Engineer: The target is a DsrE family protein from Pseudomonadota, and its site combines an exposed strand with neighboring helices and loops.

Target sequence: MQLGIVVVDDRCAPHAIGLLKAAQARDWTSRCFLTDRGVFLLKDPEFRGLLDEGKTHFSICELSIERYADDGVSVHELEDKIVVGGQYQNAELVHNSDQVLVF

Starting minibinder: MSIEEIFDRALEAGRKVKEEEKDVIFLFVWILPDGTFIVQYLDKNGNVEIYYKGKRIASIPIDLSESLEEINQKFMEIGKRYMEKVLERLKKLQ

Modelled complex:
């Protein structure tokens, strides 16, 4: 199964992180795209641990990074672990996924 | 409800849509902070169907002649709009 995960809001961060962990524990391919306020997950140490495991393909919206840069959102030192992109990365995730969960 | 239960219920809801609705183009399950979820799909007729707690809360036609990127963007915008509407209703119940 190919699972797509889109995070658009930081209100569900614990649920999103828990579901990412559950998806990684299963024999499924997963892709995760961070956009809008979902980019705040970059500041969460538990989420950063998931970037290091390399089991999920992570991408993040460039415009959202720029919007929230003054709030501490940055891909500094993460460039080899998360792909910076935009609407094309979101469209690719939807195209390649059997199911998409959005937070 | 546990995170694993939320995950399993959301995946089961998506699976049922794929079994019951032939030729679904896009399918999102939006998970809300309280662990409930919105089921949103685009059929071949260009209708975005939105369900919450098993009830259809919207059916929105869109133009399928546009590019997939444009259709995907509209699909996301509609989903976010109804996610916000449901969240506003949940706040009023507190």
């Amino acid at each position: 199964m190919q699972l797509g995960i889109v995070v658009v809001d930081d209100r569900c961060a614990p649920h999103a992180i828990g579901l990412l962990k559950a998806a990684q524990a299963r024999d499924w391919t997963s892709r995760c795209f961070l956009t809008d306020r979902g980019v705040f997950l970059l500041k969460d140490p538990e989420f950063r641990g998931l970037l290091d495991e390399g089991k999920t393909h992570f991408s993040i919206c460039e415009l959202s990074i720029e919007r929230y840069a003054d709030d501490g959102v940055s891909v500094h030192e993460l460039e080899d672990k998360i792909v910076v992109g935009g609407q094309y990365q979101n469209a690719e995730l939807v195209h390649n996924s059997d199911q998409v969960l959005v937070f | 409800m546990s995170i694993e239960e939320i995950f399993d219920r959301a995946l089961e809801a998506g699976r049922k849509v794929k079994e019951e609705e032939k030729d679904v183009i896009f399918l999102f399950v939006w998970i809300l902070p309280d662990g409930t979820f919105i089921v949103q799909y685009l059929d071949k007729n260009g209708n975005v169907e939105i369900y919450y707690k098993g009830k259809r809360i919207a059916s929105i036609p869109i133009d399928l002649s546009e590019s997939l990127e444009e259709i995907n963007q509209k699909f996301m915008e509609i989903g976010k709009r109804y996610m916000e509407k449901v969240l506003e209703r949940l706040k009023k119940l507190q």

How do they meet?

Analyst: All structures and binding effects here are computed rather than observed. The binder's first strand pairs with target V100 and V102. Its first helix lies against target L19, R26 and W28, and its second faces target D9, R11 and D36.

Engineer: Each variant mutates the parent sequence, meaning the best binder so far. Is predicted binding stronger or weaker with W30R and L87E?

Analyst: Weaker. Binder R30 still contacts target V102, and E87 gains a salt bridge to target R11. Arginine may cover valine less well than tryptophan, but either mutation could be responsible.

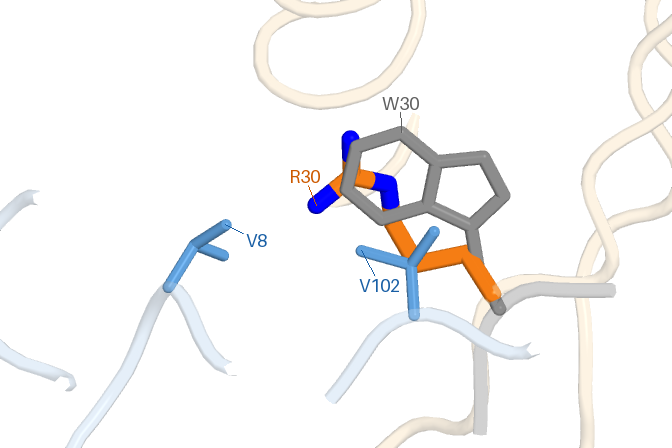
W30R near target V8 and V102, with the old side chain gray, the new orange and target residues blue. The close-ups each come from a single predicted structure, whose polar contacts are dashed; a bond that most other predictions lack is treated as absent in the text.

Engineer: Do K18Y and K80Y make the modelled association less stable?

Analyst: Yes, much less. The binder loses a hydrogen bond to target D98's backbone and a salt bridge to target D36. Resting Y80 against target V8 and D36 apparently cannot compensate.

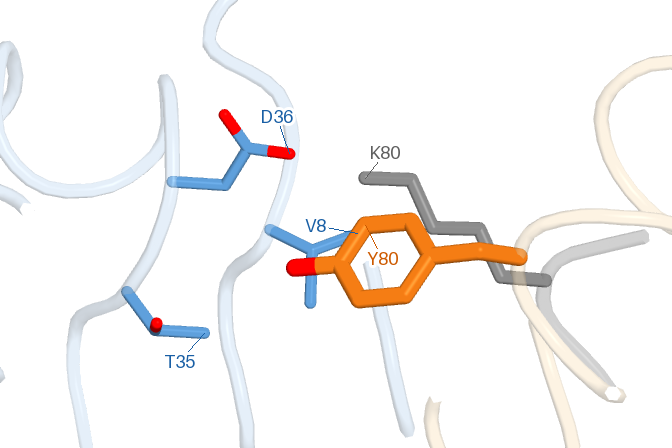
K80Y near target V8, T35 and D36.

Engineer: Is the F7Y, L87E variant predicted to bind more poorly than the parent sequence?

Analyst: Yes, far more poorly. Binder Y7 hydrogen-bonds to target R26 but loses target L3, W28 and L101, suggesting that this greasy pocket disfavors a hydroxyl. Binder E87 bridges to target R11 in place of binder E84.

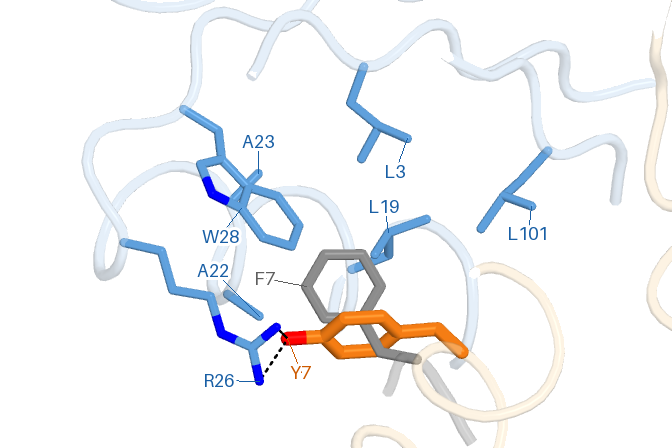
F7Y near target L3, R26, W28 and L101.

Engineer: Do F7L and F28Q strengthen or weaken the predicted complex?

Analyst: Neither. Binder L7 retains target L19, R26 and W28, while Q28 loses target V94. A new salt bridge from binder E4 to target R26 may offset the reduced packing.

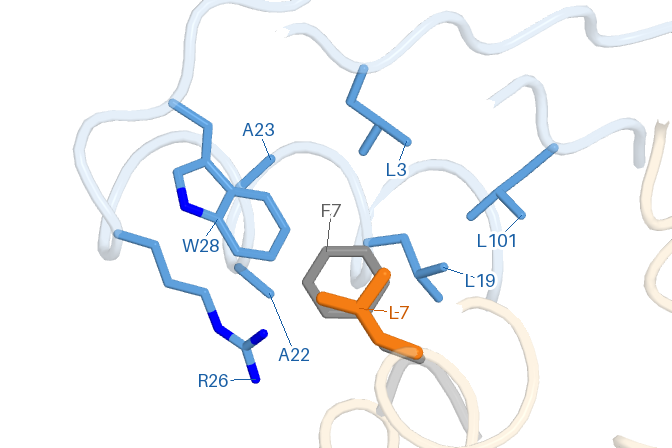
F7L near target L19, R26 and W28.

Engineer: Briefly: F7L, D8E, F28Q and Q40F, and binding?

Analyst: Essentially no predicted effect. Binder L7 and Q28 again pack less extensively, E8 preserves the charge pairing with target R26, and F40 finds no lasting contact.

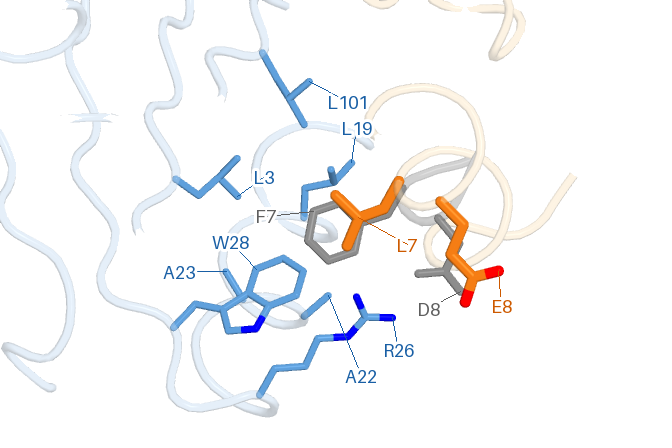
F7L and D8E near target L19, R26 and W28.

Engineer: Pick the word for binding with D8H and A10L: stronger or weaker?

Analyst: Much weaker, as modelled. Binder H8 loses the salt bridge to target R26, though binder E4 gains one. Binder L10 takes over target Q99 and L101 from binder L11, so its bulk may shift the helix.

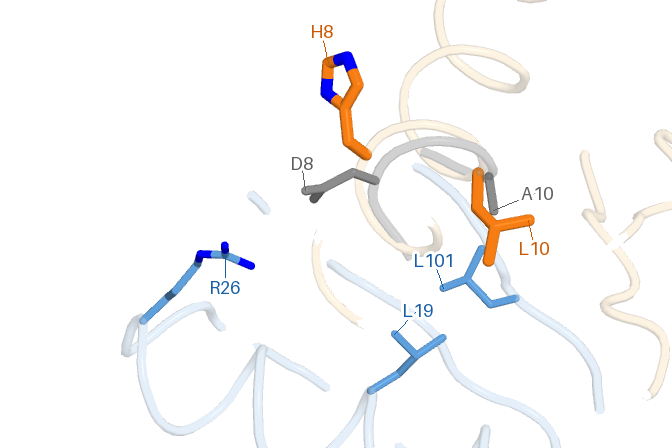
A10L and D8H near target L19, R26 and L101.

Engineer: Do F7Y, E69V, N72I and L87D make the association less stable?

Analyst: Yes, it is predicted to be less stable. Binder Y7 moves away from target W28 and L101 to hydrogen-bond with the backbone of target H15 and L19. That may outweigh I72's new packing against target A91 and V94. Binder V69 remains peripheral, and D87 replaces binder E84 as target R11's partner.

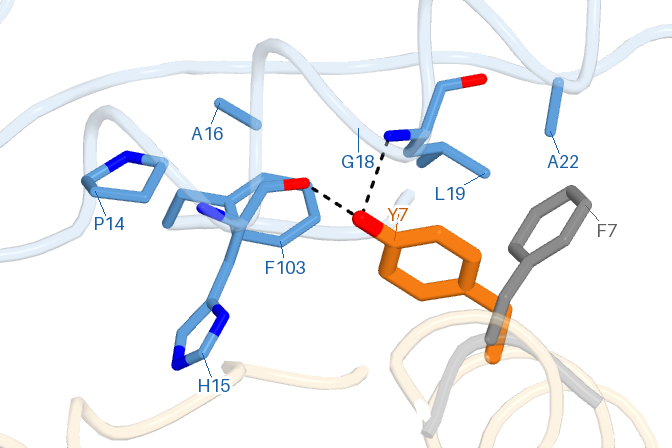
F7Y near target H15, G18, L19 and F103.

Engineer: Do F7V and L32F strengthen or weaken the modelled complex?

Analyst: Neither. The smaller V7 keeps only target L19, and F32, like leucine, just grazes target C12 and H15. New contacts from binder M83 and L87 to target V8 and R11 may compensate.

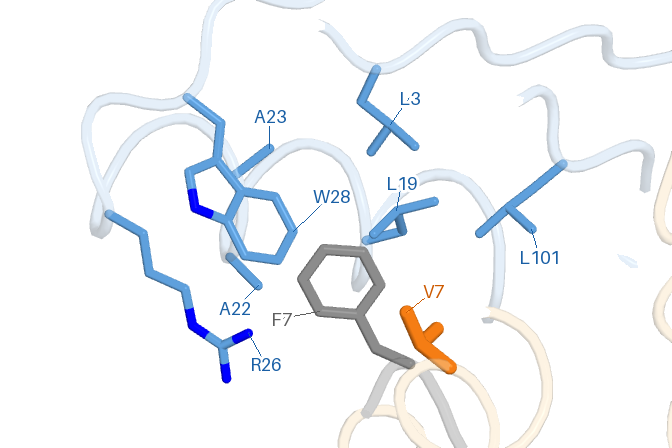
F7V near target L19, W28 and L101.

Engineer: In brief, what do A10E and L87F do to predicted binding?

Analyst: They impair it greatly, although F87 now lies against target R11. Binder E10 brings a charge near hydrophobic target L19 and L101 without forming a salt bridge, a plausible cost.

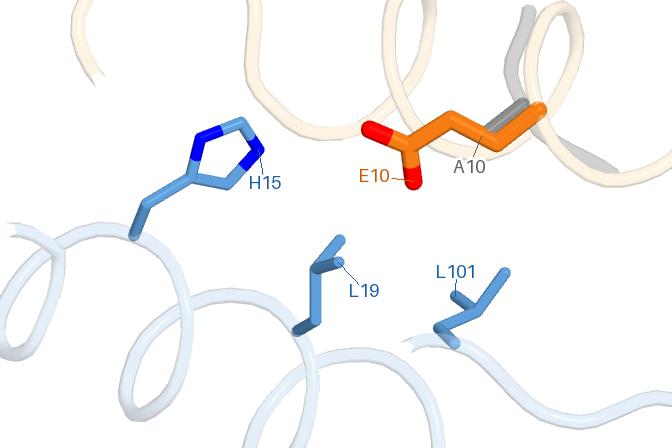
A10E near target H15, L19 and L101.

Engineer: Is the L32F, M76F variant's expected binding stronger or weaker?

Analyst: About equal. Binder F32 stays marginal, while F76 settles against target V6, V8 and T35, where methionine made little contact. Losing the salt bridge from binder E84 to target R11 may cancel that gain.

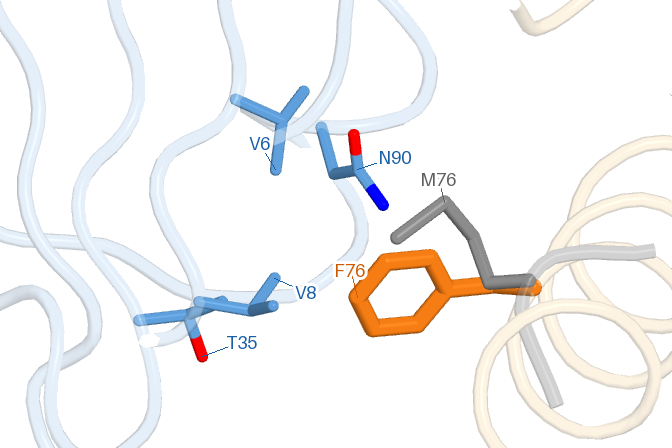
M76F near target V6, V8 and T35.

Engineer: Do F7E and K80H destabilize the computed association?

Analyst: Yes, greatly. Binder E7 keeps only target L19 from the pocket, and H80 loses the salt bridge to target D36. Both charging a hydrophobic position and removing a charge pair could contribute.

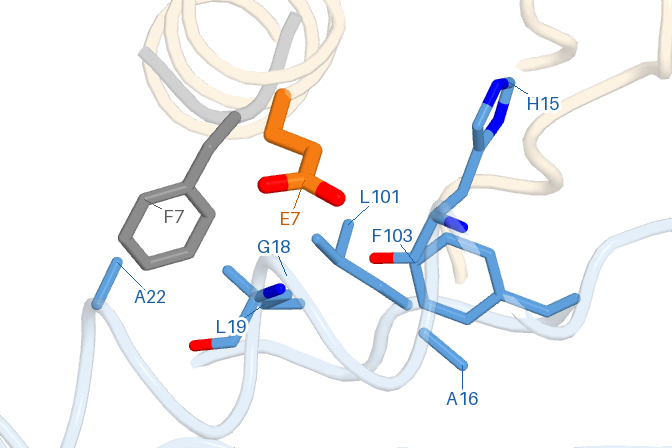
F7E near target L19, A22 and L101.

Engineer: Is the I3Q, F7L, P33W, G35L variant a poorer binder than the parent sequence?

Analyst: No, it is predicted to be better, and becomes the parent sequence. Binder W33 makes a backbone hydrogen bond with target H15, which L35 covers as glycine could not. Binder Q3 keeps target G18, and L7 retains much of the pocket. Binder E4, I6 and A10 gain target R26, L19 and L101 respectively, though binder L11 loses the last. Broader coverage may explain the gain, but no mutation is isolated.

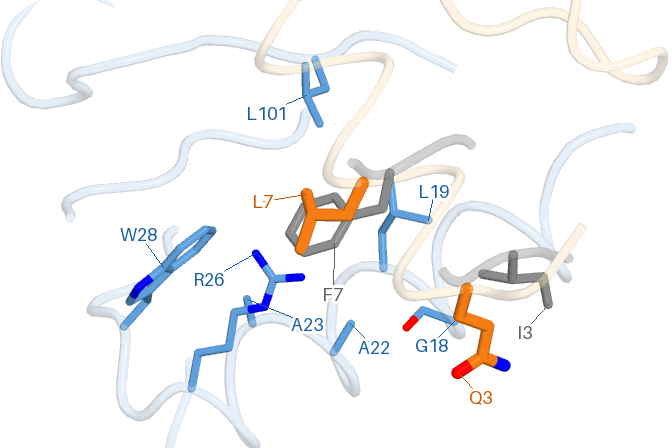
F7L and I3Q near target G18, L19, R26 and W28.

Engineer: Do I6V, D8E, L35V and E69M strengthen or weaken the complex?

Analyst: They weaken it sharply in the prediction. Binder V6, E8 and M69 keep their partners, but the shorter V35 no longer holds target H15. Binder E4 also loses target R26, and binder K80 loses target V8, so the cost may be shared.

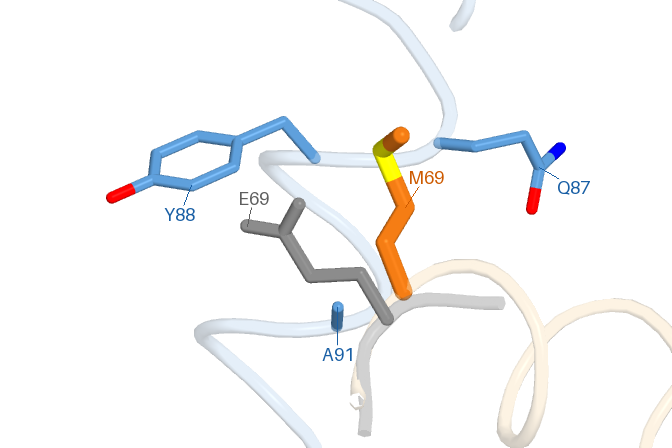
E69M near target Q87, Y88 and A91.

Engineer: Briefly: R15W with K18L, and predicted binding?

Analyst: Severely impaired. Leucine's side chain cannot make binder K18's hydrogen bond to target D98's backbone, but the variant has no reliable placement, so contacts cannot explain the result.

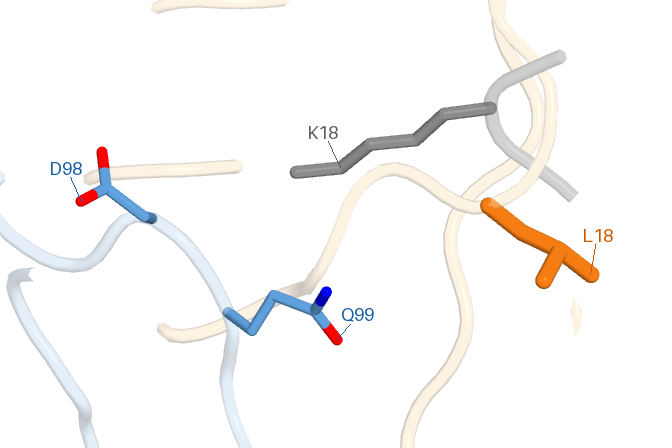
K18L near target D98 and Q99, with the variant overlaid on the parent sequence's pose.

Engineer: Stronger or weaker binding with E4D and L87K?

Analyst: Stronger, as modelled, and both mutations enter the parent sequence. Binder D4 keeps the salt bridge to target R26. Where leucine hardly reached, K87 pairs with target D9, which may outweigh repulsion from target R11. Either mutation could contribute.

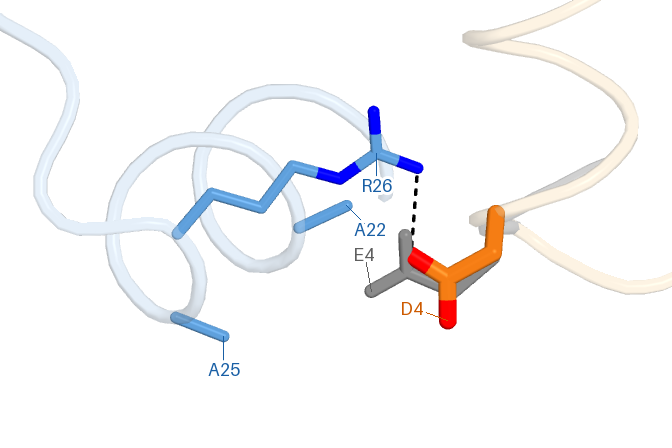
E4D near target A22, A25 and R26.

Engineer: Do D4E, V29T, W33P and K87L make the predicted association less stable?

Analyst: Yes. Binder E4 and L87 lose the salt bridges to target R26 and D9, and P33 keeps target C12 but loses target R11 and H15. Binder T29 preserves the strand pairing, so those losses seem likelier causes.

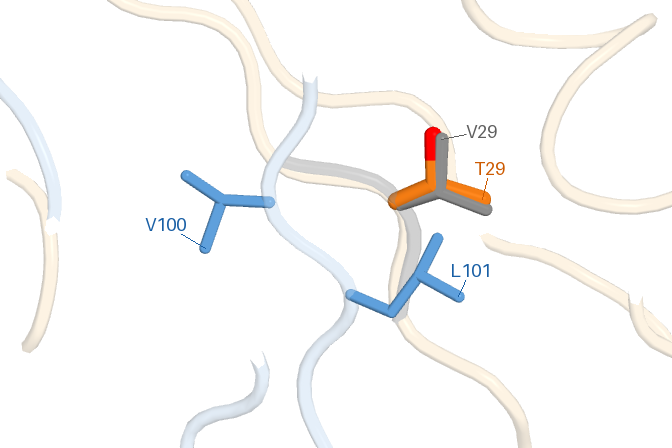
V29T near target V100 and L101.

Engineer: Is the Q3I, S65N variant expected to be a poorer binder?

Analyst: Yes, far poorer. In the parent sequence, Q3 touches target G18 and S65 has no steady partner. The variant's position is uncertain, leaving the drop unexplained.

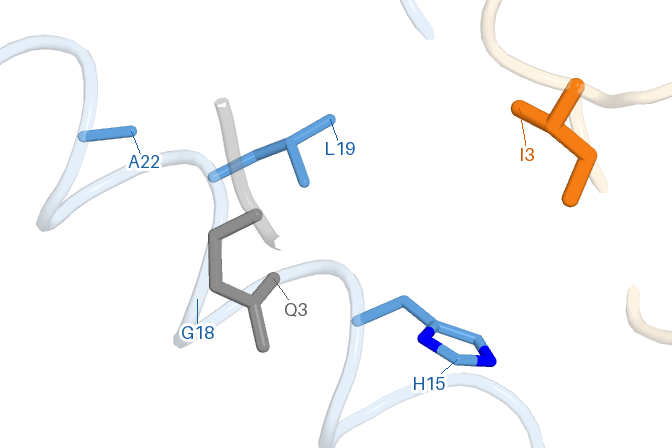
Q3I near target G18 and L19, with the variant overlaid on the parent sequence's pose.

Engineer: Do L7Y, F26L, W30L and L35V strengthen or weaken the modelled complex?

Analyst: They weaken it greatly, and no dependable arrangement emerges. They alter the pocket residue and shrink side chains that covered target V94, V102 and H15, so lost packing is a possible cause.

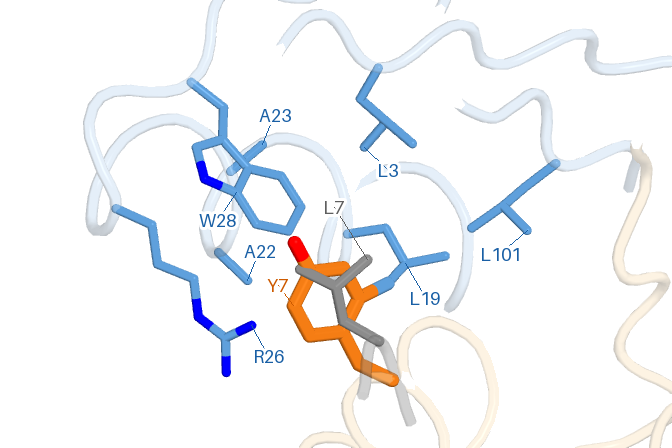
L7Y near target L19, A22, R26 and W28.

Engineer: In short, how do L7I and W33I affect predicted binding?

Analyst: They impair it. Binder I7 loses target R26, while I33 loses target R11 but keeps the backbone hydrogen bond to target H15. Shape and reach may matter beyond hydrophobicity.

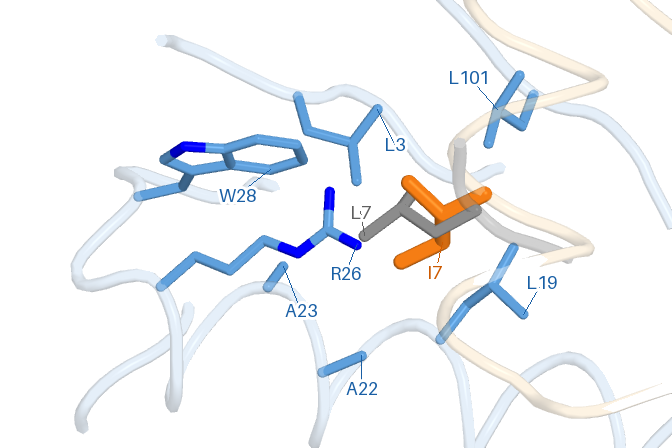
L7I near target L19, A22, R26 and W28.

Engineer: Which design is best overall?

Analyst: The one carrying I3Q, E4D, F7L, P33W, G35L and L87K. It is predicted to bind far better than the start, with a confidently modelled interface.

Final sequence: MSQDEILDRALEAGRKVKEEEKDVIFLFVWILWDLTFIVQYLDKNGNVEIYYKGKRIASIPIDLSESLEEINQKFMEIGKRYMEKVKERLKKLQ

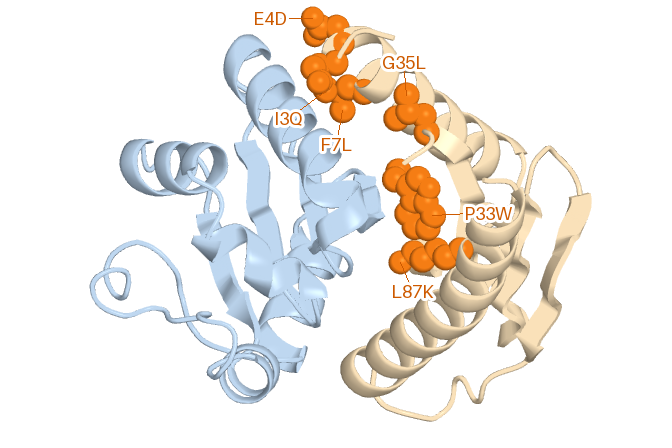
The final complex, with the target pale blue, the binder pale orange and side chains changed from the start as orange spheres.

Engineer: What does this target want from a binder?

Analyst: The predictions favor a strand whose V29 and I31 pair with the backbone of target V100 and V102, with binder F26, F28 and W30 covering nearby valines. In the binder's first helix, they favor leucine or phenylalanine at 7, a small alanine at 10, acids at 4 and 8 facing target R26, and lysine at 18 for target D98. The best design also has bulky W33 and L35 around target C12 and H15, and lysines at 80 and 87 facing target D36 and D9.

They argue against tyrosine or glutamate at binder position 7, bulk or charge at 10, shortening 35, and replacing the lysines at 18 or 80. These mutations all come with others, so each preference remains an inference.